Student: Which surface of the target does this nanobody cover? Here are the sequences.

Target, a Halobacterial output domain-containing protein from Natronococcus: MSVSPPSDRLTPIDDAAGRTVYYDADRDTYHVWWTDDGPQSASTALVLAVGAVLETDPAELEALSRRVDPDALDALFSHWARHGLESGRVSFQFARCSVTGYASGEFRIELPDSD

Starting binder: DVQLVESGGGLVQAGGSLRVSCAASGRTDSVKTMGWFRQAPGKEREFVAAISLSDGSTYYADSVKGRFTISRDSAKNTVYLQMNSLKPEDTAVYYCAARTRSTLVRVRLSVVYKYWGQGTQVTVSS

Tutor: It covers an acidic patch spanning several strands, a helix end and the C-terminal tail, and reaches it through CDR3. Binder Arg101 pairs with target Asp28, Glu110 and Asp113, Arg106 with Asp14, and Arg108 with Glu55. Hydrophobic binder residues rest on target Ile13, Tyr23, Leu54 and Leu111. Numbering is sequential along each chain, not an antibody scheme. Every structure and outcome here is computed, and none is measured.

Student: The first trial makes D29F in CDR1 and V105I in CDR3. How does binding compare with the start?

Tutor: It is predicted to be better, so this becomes the parent, the best design so far and the base for further changes. Binder Ile105 sits against target Leu54 and Leu111 as valine does, and its extra carbon may fill that space better. Position 29 has no lasting contact either way, but the two effects cannot be separated.

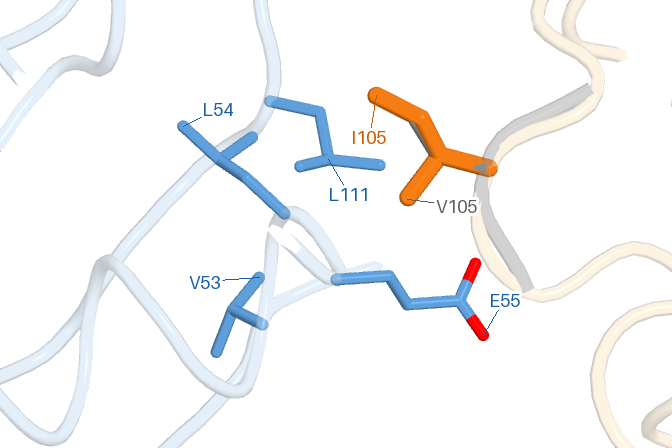
V105I beside target Leu54 and Leu111, with the old side chain gray, the new one orange and target residues blue. Only one of the repeated predictions is pictured each time, with dashes for its possible hydrogen bonds; some don't hold up in repeat predictions, and the text doesn't count them.

Student: Do I105A, R106W and V112W, all in CDR3, damage binding?

Tutor: They do; predicted binding suffers badly, and no reliable pose emerges. The parent's Arg106 forms a salt bridge with target Asp14, lies against Tyr30 and hydrogen-bonds to the Ala52 backbone. Tryptophan lacks its charge, while the other changes shrink the side chain facing target Leu54 and enlarge the one facing Tyr23. The parent stays.

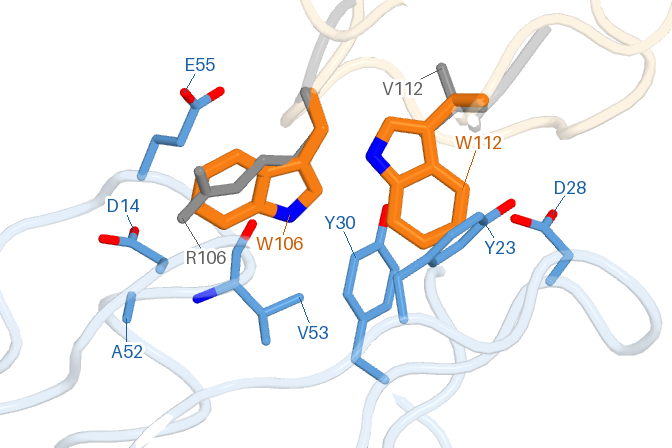
R106W and V112W overlaid on the parent's pose, near target Asp14, Tyr23 and Tyr30.

Student: True or false: S54K in CDR2, with R106N, would boost affinity.

Tutor: False; predicted affinity falls sharply, with no dependable placement. Binder Ser54 has no stable target contact, so the likelier cause is Asn106, too short and neutral to replace arginine at target Asp14. Neither change is kept.

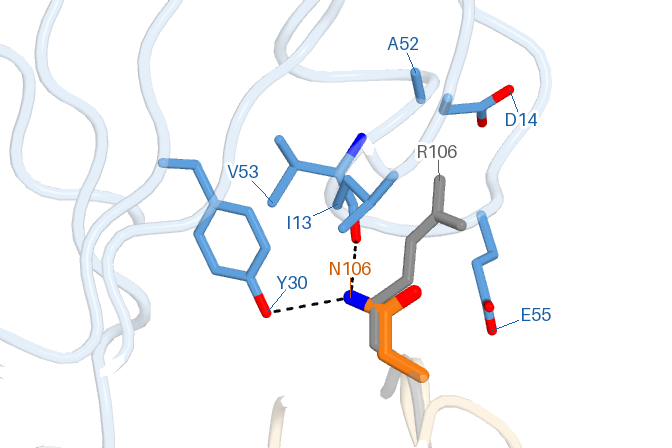
R106N with target Asp14, Tyr30, Ala52 and Glu55.

Student: Following S102A, L109N and V112I in CDR3, how does the binder compare with the parent?

Tutor: It is predicted to bind better, and becomes the parent. Where binder Ser102 only grazes target Ser114, Ala102 rests on it and makes a backbone hydrogen bond with Asp113. Binder Thr103 and Leu104 also gain hydrogen bonds to target Asp115. Binder positions 109 and 112 still meet target Ile13 and Tyr23, respectively. A closer hold on the tail plausibly explains the gain, though no change is isolated.

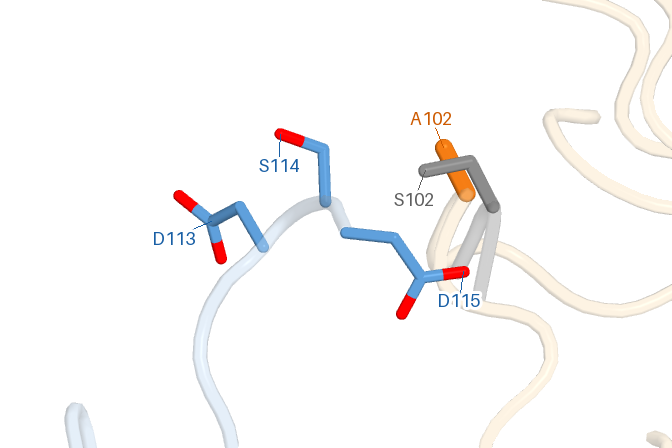
S102A alongside target Asp113, Ser114 and Asp115.

Student: Is binding harmed by I105T, R106Y and R108H in CDR3?

Tutor: It is; modelled binding suffers greatly, so the parent stands. The pose is uncertain, but the changes remove the arginines paired with target Asp14 and Glu55, and bring a hydroxyl to the nonpolar patch at Leu54. Each could contribute.

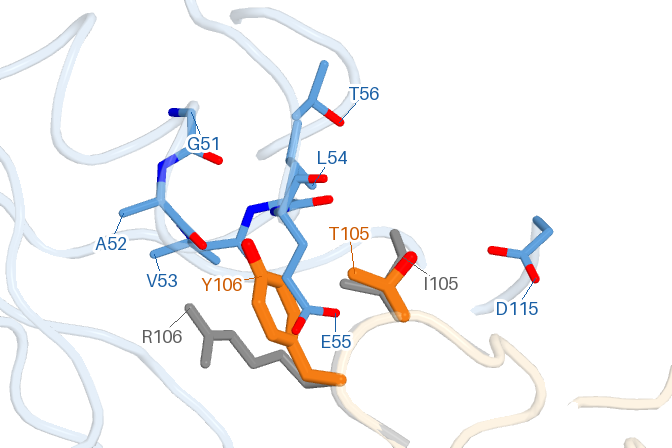
R106Y and I105T overlaid on the parent's pose, near target Ala52, Leu54 and Glu55.

Student: True or false: the CDR3 changes L104F, S110A, V111L and Y113M would raise affinity.

Tutor: True, predicted affinity goes up, and all four carry forward. Binder Phe104 keeps the backbone bond to target Asp115. Binder Leu111 stays on target Ile13 but leaves Tyr23, and binder positions 110 and 113 still lack a regular partner. Elsewhere, binder Ile105 gains contact with target Pro112, while binder Arg99 loses a salt bridge to target Asp28. These mixed shifts do not clearly explain the gain.

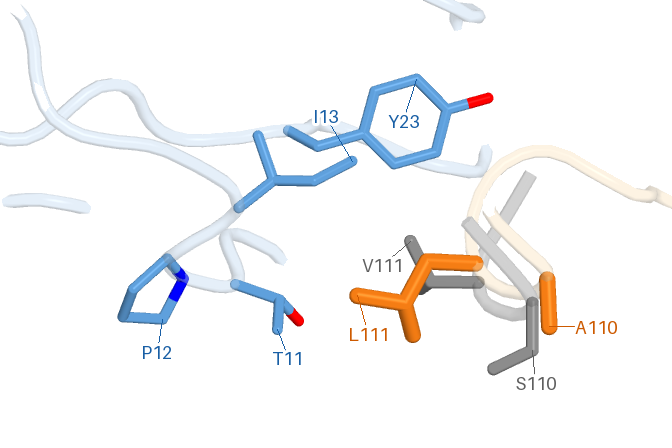
V111L and S110A with target Thr11, Ile13 and Tyr23.

Student: How does binding compare after T100N and K114N, toward either end of CDR3?

Tutor: It is predicted to be comparable, so the parent remains. Binder position 100 has no lasting contact, and Asn114 gives up only lysine's faint touch on target Asp26. Binder Arg99 regains its bridge to target Asp28, and binder Arg101 shifts toward target Pro112 and Asp113, with no evident net benefit.

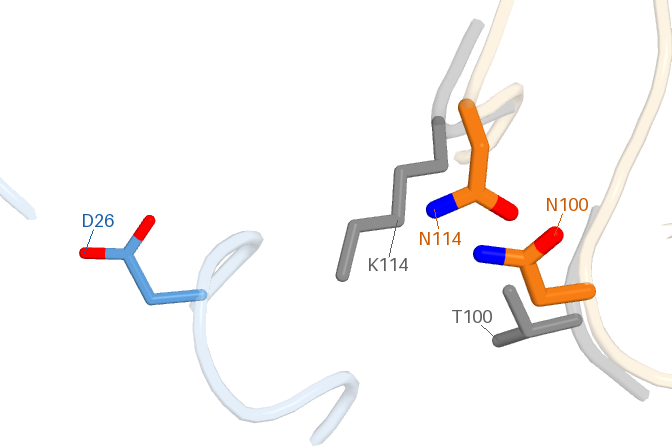
K114N and T100N with target Asp26.

Student: Would I105N, R106K and K114I damage binding?

Tutor: They would; computed binding is far worse, with no trustworthy pose, and they are dropped. Lysine keeps the charge, but probably cannot copy how the forked tip of binder Arg106 reaches both target Asp14 and the Ala52 and Val53 backbone. Binder Asn105 also makes a hydrophobic contact polar.

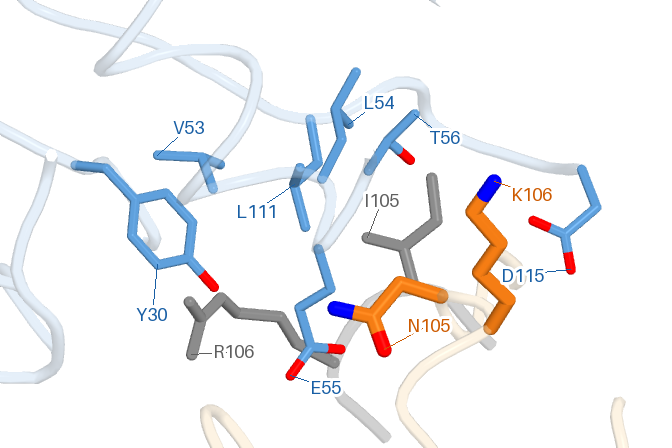
R106K and I105N overlaid on the parent's pose, near target Tyr30, Val53 and Leu54.

Student: True or false: R99G, R101G and L111W in CDR3 would boost affinity.

Tutor: False; expected affinity drops steeply, the placement is unresolved, and the parent stays. Glycine strips away the salt bridges from binder Arg101 to target Asp28, Glu110 and Asp113, probably a greater loss than the light contacts of binder Arg99. The glycines may also loosen the loop, and tryptophan may crowd target Ile13.

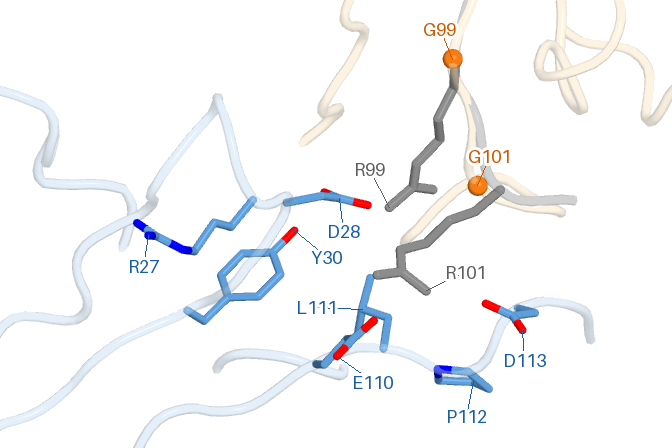
R101G and R99G overlaid on the parent's pose, near target Asp28, Glu110 and Asp113.

Student: With T100N, R108K and K114N together, how does the binder compare?

Tutor: It is predicted to bind comparably, leaving the parent in place. Binder Lys108 loses arginine's salt bridge to target Glu55, while binder Arg99 again pairs with target Asp28. The two asparagines alone also come out level, so the bridge from position 108 seems dispensable.

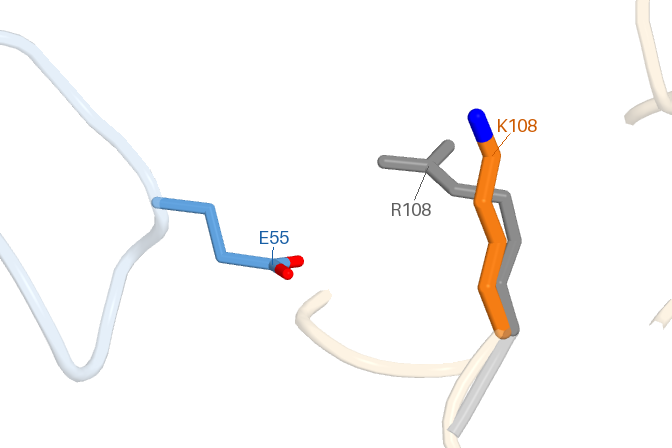
R108K with target Glu55.

Student: Assess whether I105T, R106K and N109S damage binding.

Tutor: They do; predicted binding suffers heavily, no clear pose forms, and none is kept. Binder Asn109 only brushes target Ile13, so suspicion falls on losing the hydrogen bonds of binder Arg106 and the fit of Ile105 against target Leu54, Leu111 and Pro112.

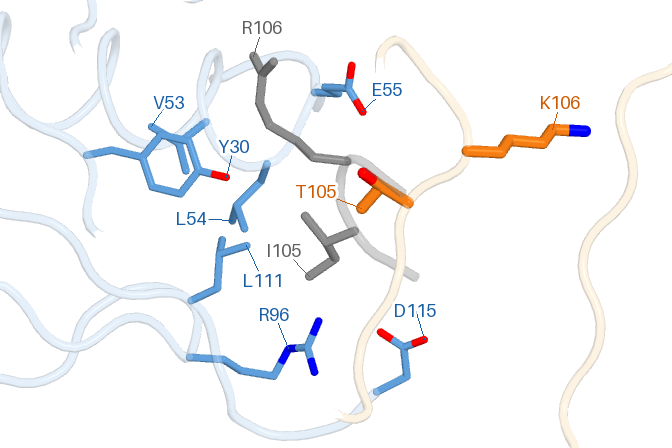
R106K and I105T overlaid on the parent's pose, near target Tyr30, Leu54 and Leu111.

Student: True or false: R99F, F104I, I105V and I112T would increase affinity.

Tutor: False; modelled affinity goes far down, without a reliable pose, and the parent holds. Binder Val105 trims the contact at target Leu54, and binder Thr112 offers target Tyr23 less nonpolar surface. Phenylalanine removes a positive charge near target Asp28, while branched Ile104 may disturb the binder backbone beside target Asp115. The starting design accommodates Val105, so that change alone seems an unlikely cause.

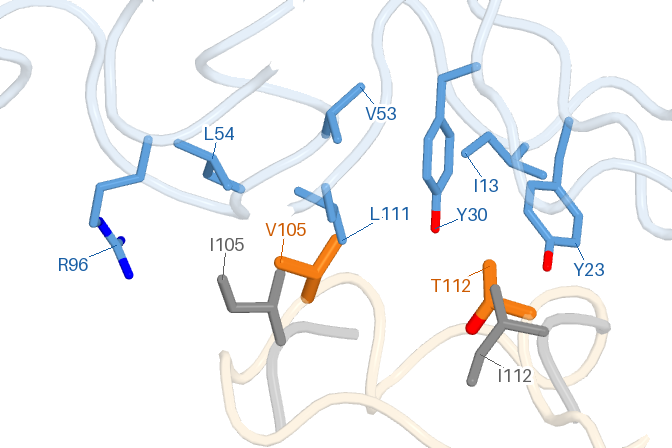
I105V and I112T with target Tyr23, Leu54 and Leu111.

Student: Following R99L, R101K and I105T, how does binding compare?

Tutor: It is predicted to be far worse, with an uncertain pose, so the parent is unchanged. Lysine probably cannot span the acidic cluster and the target Leu111 backbone as binder Arg101 does. The lost charge at binder position 99 and the polar Thr105 may share the blame.

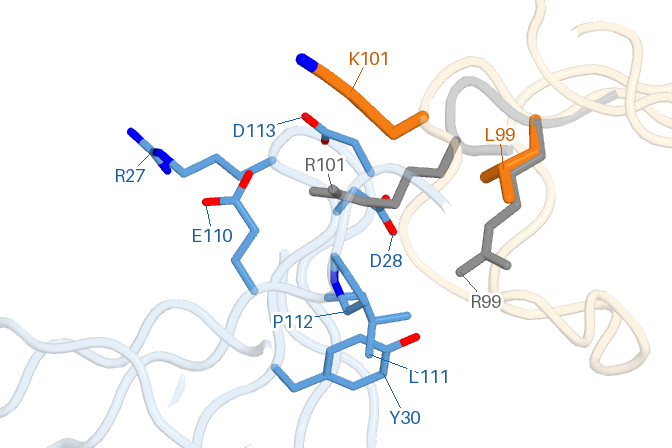
R101K and R99L overlaid on the parent's pose, near target Asp28, Glu110 and Asp113.

Student: Does T33I in CDR1, with T100N and K114N, hurt binding?

Tutor: It doesn't; predicted binding improves, giving a new parent. Binder Arg99 and Arg101 rearrange just as they do with the asparagines alone. Since that trial is level, Ile33 appears to make the difference. It has no lasting target contact, so the contacts do not explain why; it might help support the binding loop.

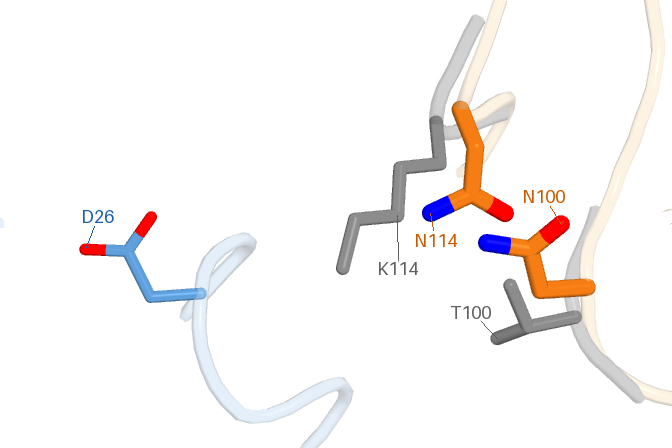
K114N and T100N shown with target Asp26.

Student: True or false: A102M, T103E, L111I and I112T in CDR3 would boost affinity.

Tutor: False; predicted affinity falls a long way, and the parent stays. Binder Met102 and Glu103 only skim the tail, and the hydrogen bonds from positions 102 to 104 disappear. Binder Arg101 loses its bridge to target Asp113, and binder Ile105 leaves target Pro112. Added bulk and negative charge plausibly push this acidic tail away. Binder Ile111 still meets target Thr11 and Ile13, and joins binder Thr112 on target Tyr23.

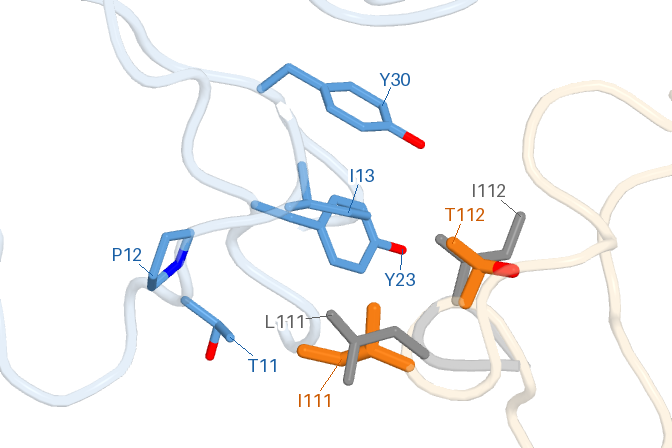
L111I and I112T with target Thr11, Ile13 and Tyr23.

Student: Which design is best overall?

Tutor: The one carrying D29F, T33I, T100N, S102A, L104F, V105I, L109N, S110A, V111L, V112I, Y113M and K114N. It is predicted to bind far better than the start, with a confidently modelled interface.

Its sequence: DVQLVESGGGLVQAGGSLRVSCAASGRTFSVKIMGWFRQAPGKEREFVAAISLSDGSTYYADSVKGRFTISRDSAKNTVYLQMNSLKPEDTAVYYCAARNRATFIRVRNALIMNYWGQGTQVTVSS

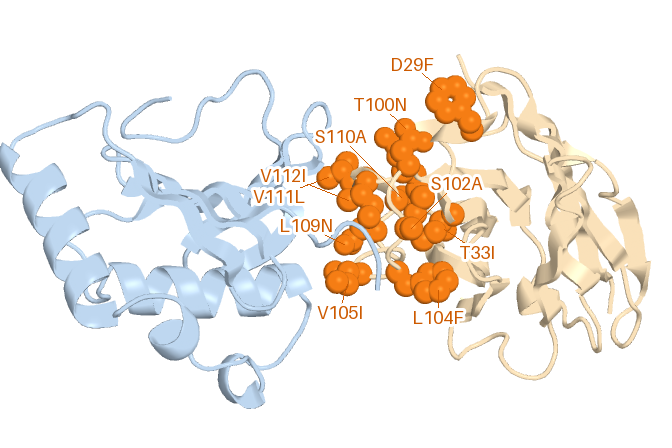
The final complex, with the target pale blue, the binder pale orange and side chains that differ from the start as orange spheres.

Student: What does this target want from a binder?

Tutor: The predictions favor arginine at binder positions 101 and 106, where it engages both acidic side chains and target backbone. Every variant replacing either fares far worse, even with lysine, although other changes always come along. They also favor binder Ile105 against target Leu54, Leu111 and Pro112, and aliphatic residues at binder positions 111 and 112 over target Ile13 and Tyr23. Small, uncharged residues at binder positions 102 and 103 seem to let the loop hydrogen-bond along the tail. Binder Arg99 looks worth keeping, whereas position 108 tolerates lysine. The likely things to avoid are replacing the two central arginines, making the contacts at positions 105 and 112 polar, and placing bulk or negative charge against the acidic tail.